The surface that this 65-residue minibinder covered on its target, a DUF4354 domain-containing protein from Pseudomonadota, was a group of beta strands and their adjoining loops, with exposed hydrophobic side chains among polar and charged ones. All structures and binding outcomes described here were computed, and none was measured.

Target sequence: MKKSYLLLYPICFLFSIAASSVPPEVIVYAKQKETGSIFSPHKFTYTKDFDVTVVNFSQGEIDLSKYCFKAMLGMKEFNVDTIDEKLASKKLKNGERLRGVVVFSSNNSDVTQANIVQLTDKCKKN

Starting binder sequence: PHMTPEEIEQFRALVKELAGKGVRLNFTVDDKNRYEAVLAGGVRLNQAQKALVRAFVREMIALDQ

Structure prediction before any mutation:
Amino acid sequence: MKKSYLLLYPICFLFSIAASSVPPEVIVYAKQKETGSIFSPHKFTYTKDFDVTVVNFSQGEIDLSKYCFKAMLGMKEFNVDTIDEKLASKKLKNGERLRGVVVFSSNNSDVTQANIVQLTDKCKKN
Amino acid sequence: PHMTPEEIEQFRALVKELAGKGVRLNFTVDDKNRYEAVLAGGVRLNQAQKALVRAFVREMIALDQ
Repeated sequence: MKKSYLLLYPICFLFSIAASSVPPEVIVYAKQKETGSIFSPHKFTYTKDFDVTVVNFSQGEIDLSKYCFKAMLGMKEFNVDTIDEKLASKKLKNGERLRGVVVFSSNNSDVTQANIVQLTDKCKKN
Repeated sequence: PHMTPEEIEQFRALVKELAGKGVRLNFTVDDKNRYEAVLAGGVRLNQAQKALVRAFVREMIALDQ
């Protein structure tokens, strides 16, 4: 349980903020699709589907395996349930676009109202 | 339906400007494809910037065909 990562300490921190892990010129476009539920033995899980297009306007290549998608409703975040493999792993060259399906889920039905899809490096699954 | 090279460059510059302010453009349309939904994070866009965003969304919607 290595927390060296935690040395988010001030010196580098202040100058590195502009080098944040969120790519500044990578655009996420999302089209809302179906909502649904998944039956499980002891609870329902609600779902929201999006057709997501990622467009790389940056000068370099973007490795999608370094990032995760989140769905948002205001301050509430929802995690990916299912994602097309290419959106999770493809390396996009300058000017490339990539479209695929991303499904988000939650025990909270608010996920069906999520209306923003963001790309982030805060991948706390596992 | 195509953005010109100049429009693409202006749009990229807009994206960079907003990112420098901590603002990220997010684009969502509903499943009926009836409108564009633009999120500029509380920063106001002028008329020219709105036109660039509209051109980008139109291109993305056209790609959904």

The binder's first strand paired with the target through backbone hydrogen bonds, from binder Phe27 and Val29 to target Ala30 and Gln32. Its first helix lay against target Pro24, Glu25, Ile27 and Phe57. Its second helix met target Ile27, Tyr29 and Phe57 and formed salt bridges with target Arg97 and Arg99. Each candidate carried one change and was compared with the baseline, meaning the best design up to that point.

R24L was predicted to make the binder bind the target worse. Binder Arg24, in a loop, had rested against target Val22 and hydrogen-bonded to the backbone of target Pro23. A leucine side chain cannot form such a bond, which may explain the loss, although the candidate could not be placed reliably on the target.

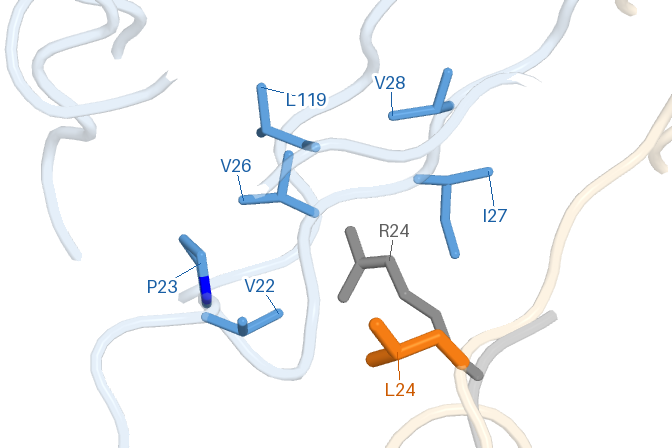
R24L laid onto the earlier design's pose, with the old side chain in gray, the new one in orange, and target Val22, Pro23, Val26, Ile27, Val28 and Leu119 in blue. Here and below, any dashes link polar atoms that lie close in one sampled model; only those that persist from model to model count as bonds in the text.

In the first helix, F11I lowered predicted binding. The ring of binder Phe11 had leaned on target Phe57, and no trustworthy arrangement emerged for the isoleucine candidate. Isoleucine is also hydrophobic, but it branches at the beta carbon, right beside the backbone, and that shape may have fitted this helical site poorly.

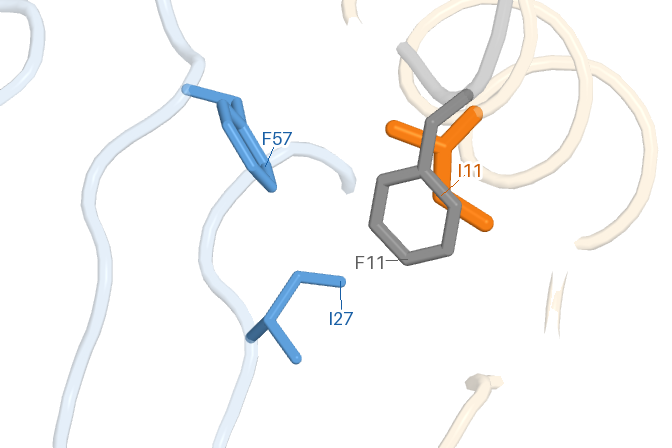
F11I beside target Ile27 and Phe57.

Modelled engagement of the target by the I61V variant persisted about unchanged. At this position in the second helix, isoleucine and valine alike only grazed target Tyr29, so a methyl group probably mattered little. The binder shifted and its Phe56 reached target Val55, but the change was not kept.

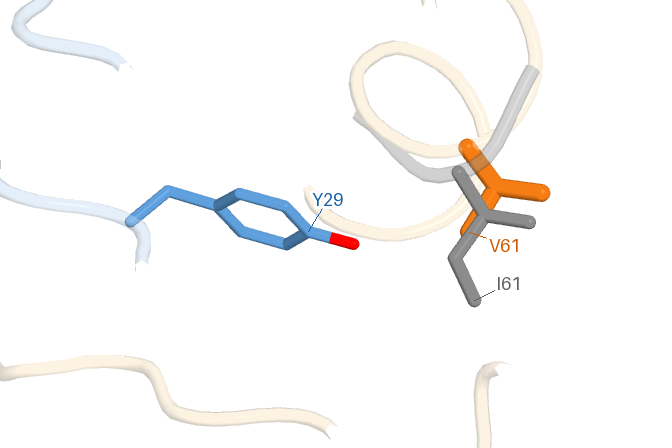
I61V near target Tyr29.

With D31Y, the binder was expected to bind much as before. Its loop residue Asp31 had only brushed target Gln32, and the tyrosine merely skimmed target Lys31, Gln32 and Lys33. The pose moved, again bringing binder Phe56 against target Val55, but the added ring apparently found nowhere to settle. The baseline stood.

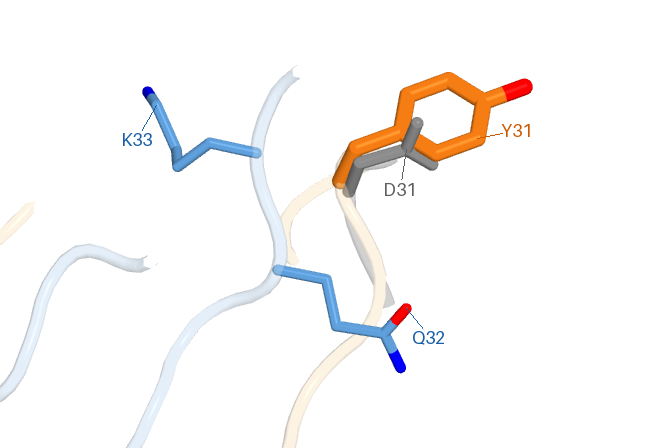
D31Y near target Gln32 and Lys33, with the old binder laid onto the new pose.

V15H lowered computed binding. Binder Val15, in the first helix, had nestled against target Glu25 and Ile27. Histidine is larger and more polar, and plausibly a poor neighbour for the target's isoleucine, though the candidate's placement was too uncertain to show its contacts.

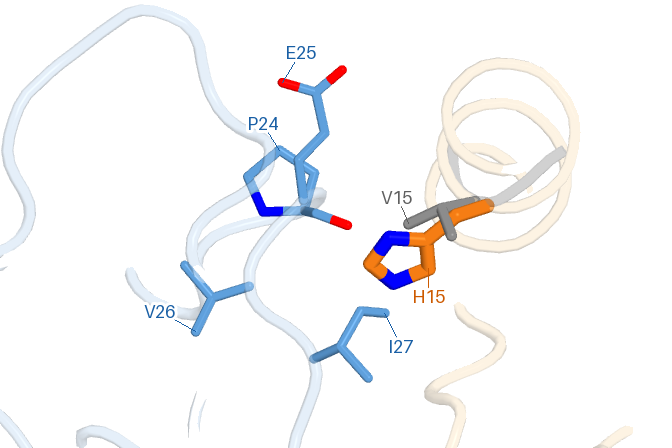
V15H laid onto the earlier design's pose, with target Pro24, Glu25, Val26 and Ile27.

Predicted engagement by the F27Y variant waned. Binder Phe27, on the pairing strand, had set its ring against target Ile27 and Tyr29. Tyrosine adds only a hydroxyl, but that group needs room and a hydrogen-bond partner, and this hydrophobic site may have offered neither. There was no dependable model of the complex against which to check that idea.

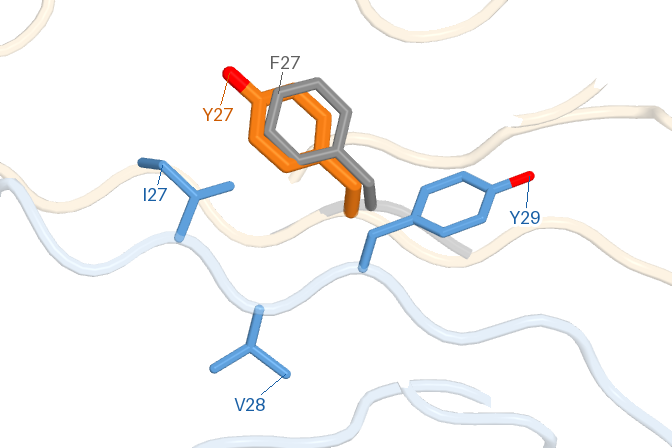
F27Y beside target Ile27, Val28 and Tyr29.

G56 was the product of F56G, which made the binder bind worse in the prediction. From the second helix, binder Phe56 had covered target Ile27 and Phe57, whereas the glycine candidate had no well-defined position on the target. Glycine removes the side chain and tends to loosen helices, and either effect could have contributed.

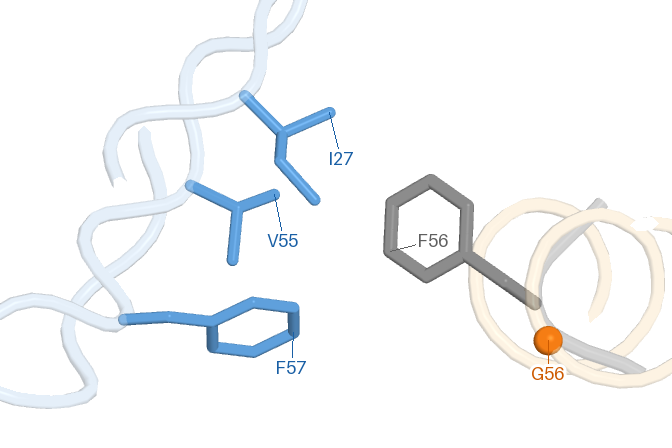
F56G with target Ile27, Val55 and Phe57.

D31H kept predicted binding roughly steady. Where binder Asp31 had hardly reached target Gln32, the histidine hydrogen-bonded to the backbone of target Gln32 and Lys33 and lay against Lys33. Such bonds on an exposed loop may do little more than replace bonds to water. The starting design remained the baseline.

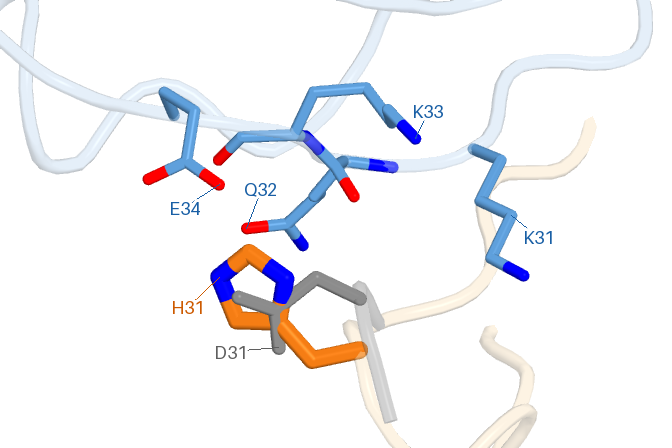
D31H with target Lys31, Gln32, Lys33 and Glu34.

Modelled engagement by the F11L variant intensified greatly. Binder Phe11 had met only target Phe57, but leucine reached target Ile27 as well. The pose shifted, so that binder Arg12 hydrogen-bonded to target Asn94 and binder Val15 added contacts with target Val26 and Phe57. Meanwhile binder Ala19 left target Pro24, and binder Phe27 left target Tyr29.

Since isoleucine had fared worse here, smaller size alone was not the explanation. Leucine branches farther from the backbone and suits helices well, which probably let this one seat more snugly. F11L entered the baseline.

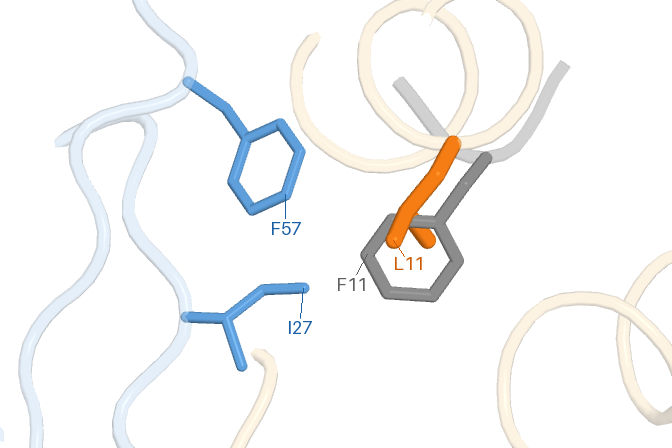
F11L beside target Ile27 and Phe57.

M60W was predicted to make the binder bind far worse. Binder Met60, in the second helix, had lain against target Tyr29 and Arg97. Tryptophan instead met target Val55, Phe57 and Gly95, with a backbone hydrogen bond to target Arg97.

The first helix gained contacts, including a salt bridge from binder Lys16 to target Glu25. However, binder Leu11, Arg12 and Val15 lost their respective holds on target Ile27, Asn94 and Val26, all of which had arrived with F11L. The bulky ring seemingly pushed the binder out of that arrangement, and methionine stayed.

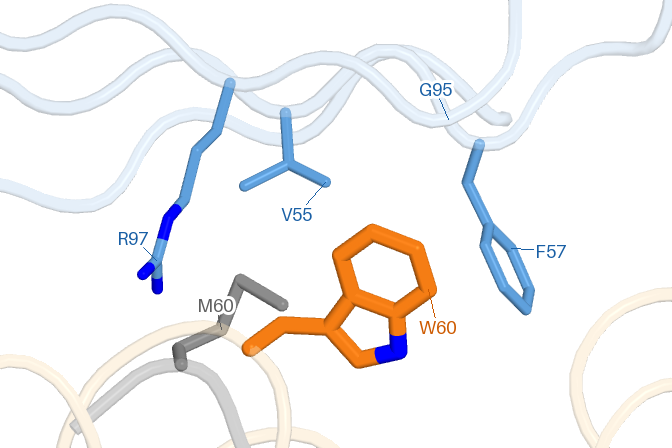
M60W with target Val55, Phe57, Gly95 and Arg97, the old binder laid onto the new pose.

R24Q raised predicted binding. In the baseline, binder Arg24 had by then come to rest against target Pro23 and Gln118, hydrogen-bonding to the backbone of target Leu119. Glutamine kept that bond while fitting against target Val26 and Leu119. Elsewhere, binder Asp64 gained contact with target Tyr29, and binder Val29 lost target Lys31.

The earlier leucine result, though from a different baseline, suggested that a shorter side chain helped here only if it could still hydrogen-bond. R24Q was carried forward.

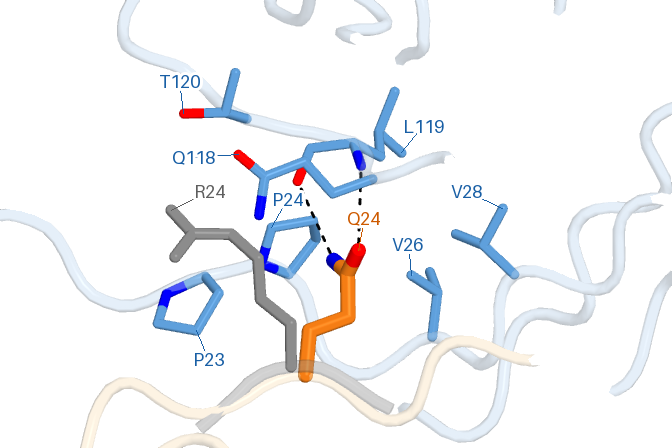
R24Q among target Pro23, Pro24, Val26, Val28, Gln118, Leu119 and Thr120.

Computed engagement by the F27I variant intensified sharply. The baseline's Phe27 had pressed only on target Ile27, while the new isoleucine touched target Tyr29 too and preserved the backbone pairing with target Val28 and Ala30. Binder Phe56 also reached target Tyr29, as binder Asp64 lost its contact and hydrogen bond with that residue.

Beta-branched residues favor strands, so the shape that seemed awkward in the first helix probably suited this site. Unlike the tyrosine tried earlier, it was also compact and wholly nonpolar. F27I joined the baseline.

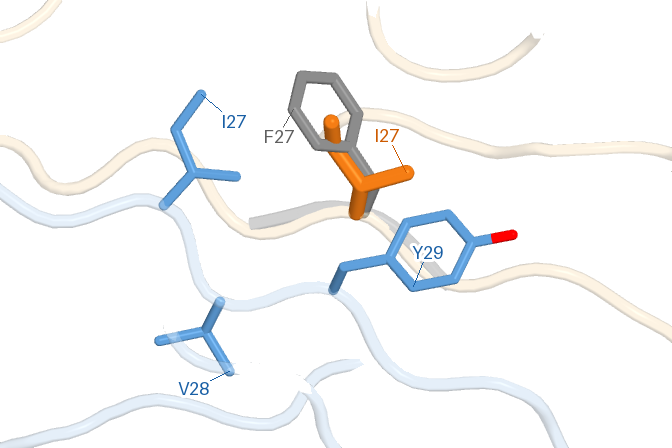
F27I beside target Ile27, Val28 and Tyr29.

With M60Y, the binder was expected to bind worse. Binder Met60 had been touching target Tyr29 and Thr53. Tyrosine moved to target Val55 and Phe57, with a backbone hydrogen bond to target Arg97, much as tryptophan had. Binder Ile61 took over the methionine's partners and binder Val29 regained target Lys31, without making up the difference. A flexible chain apparently fitted here better than either ring, and Met60 was retained.

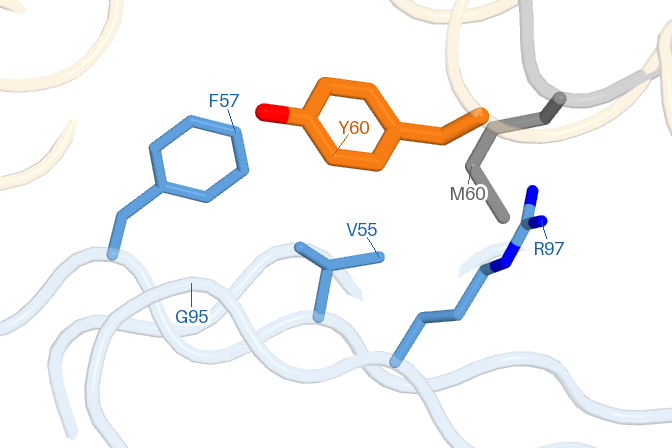
M60Y with target Val55, Phe57, Gly95 and Arg97, the old binder laid onto the new pose.

On the pairing strand, V29F lowered modelled binding. Phenylalanine kept binder Val29's contact with target Tyr29 and its backbone bonds to target Ala30 and Gln32, and added target Lys31. Binder Leu63 gained target Arg97, while binder Met60 lost target Thr53. These contacts did not clearly explain the decline, though valine's preference for strands may have mattered. The change was dropped.

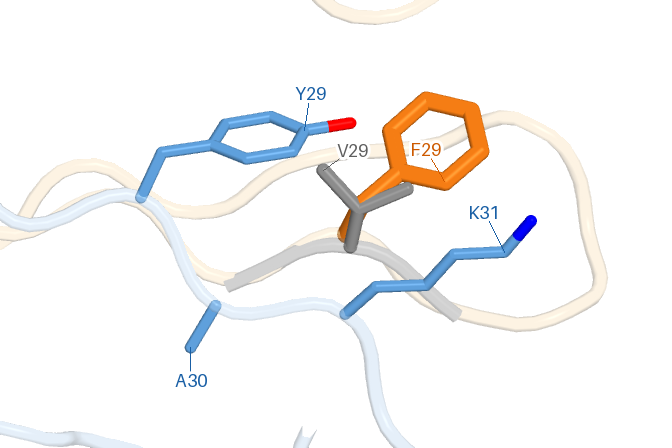
V29F beside target Tyr29, Ala30 and Lys31.

Predicted engagement by the K16Y variant stayed about level. Like binder Lys16 in the first helix, tyrosine lay against target Glu25, and it also touched target Ser58 and hydrogen-bonded to the backbone of target Gln59. However, binder Arg12 lost its bond to the backbone of target Ser58, and binder Phe56 lost target Phe57. Gains and losses may have cancelled, and the baseline kept its lysine.

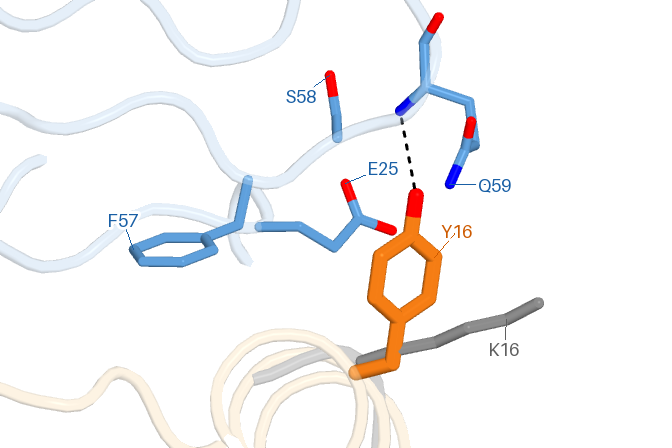
K16Y with target Glu25, Phe57, Ser58 and Gln59.

F56P was computed to make the binder bind far worse. Binder Phe56 had spanned target Ile27, Tyr29, Val55 and Phe57, whereas proline made no lasting contact with the target. Contacts along the first strand rearranged too, with binder Thr28 gaining a hydrogen bond to target Gln32 but losing its close fit against that residue and target Asn115. Like glycine, proline removed a broad hydrophobic surface and probably disturbed the helix. Phenylalanine stayed.

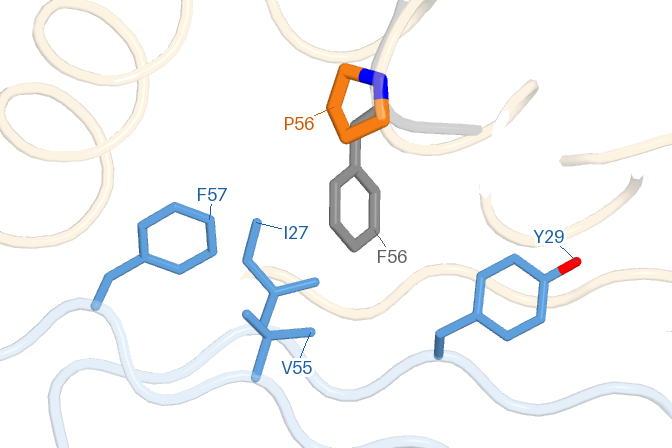
F56P with target Ile27, Tyr29, Val55 and Phe57.

A19R kept expected binding about steady. Binder Ala19, in the first helix, had only skirted target Val22, Pro23 and Glu25. Arginine lay firmly against them and hydrogen-bonded to the backbone of target Pro23. In exchange, binder Val15 lost target Val26 and binder Lys16 lost target Glu25. Those losses, with the cost of immobilizing a long side chain, may have offset the gain, and the change was not kept.

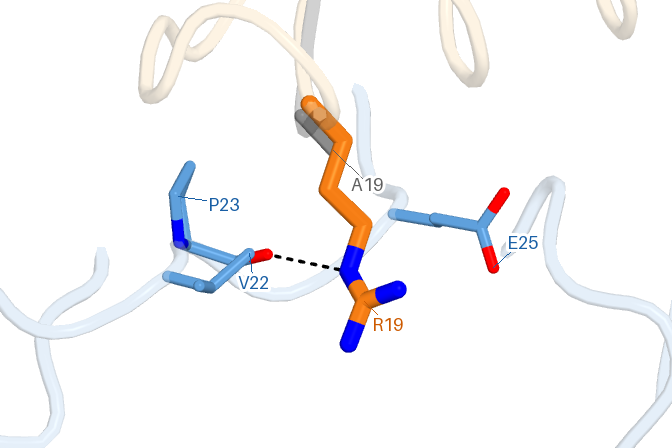
A19R beside target Val22, Pro23 and Glu25.

The best design overall carried F11L, R24Q and F27I. It was predicted to bind far better than the starting binder, and its interface was modelled with confidence.

Final binder sequence: PHMTPEEIEQLRALVKELAGKGVQLNITVDDKNRYEAVLAGGVRLNQAQKALVRAFVREMIALDQ

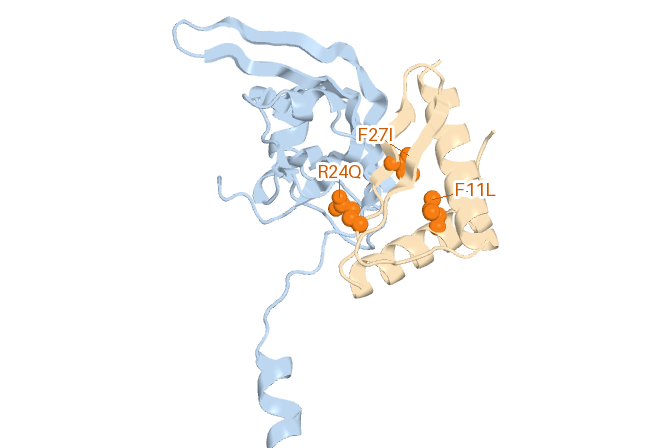
The whole final complex, with the target in pale blue, the binder in pale orange and the side chains that differ from the start as orange spheres.

The predictions favored a binder that covered the hydrophobic patch of target Ile27, Tyr29, Val55 and Phe57 with closely fitting nonpolar side chains. On the binder's helices, that meant leucine at position 11, a small valine at 15, a broad phenylalanine at 56 and a flexible methionine at 60. On its first strand, beta-branched residues were preferred at 27 and 29, where the backbone paired with target Val28, Ala30 and Gln32. At binder position 24, the preference was for glutamine, able to hydrogen-bond to the backbone of target Leu119. Binder Arg12, Asn26, Thr28, Glu36 and Asp64 supplied further polar contacts, though none of them was varied.

The predictions argued against polar rings at binder positions 15 and 27, bulky aromatics at 29 and 60, isoleucine at 11, leucine at 24, and glycine or proline at 56. The changes tried at 16, 19, 31 and 61 made little difference, even when they added hydrogen bonds. What the models favored most was side-chain shape matched both to the binder's own helix or strand and to the surface around target Ile27.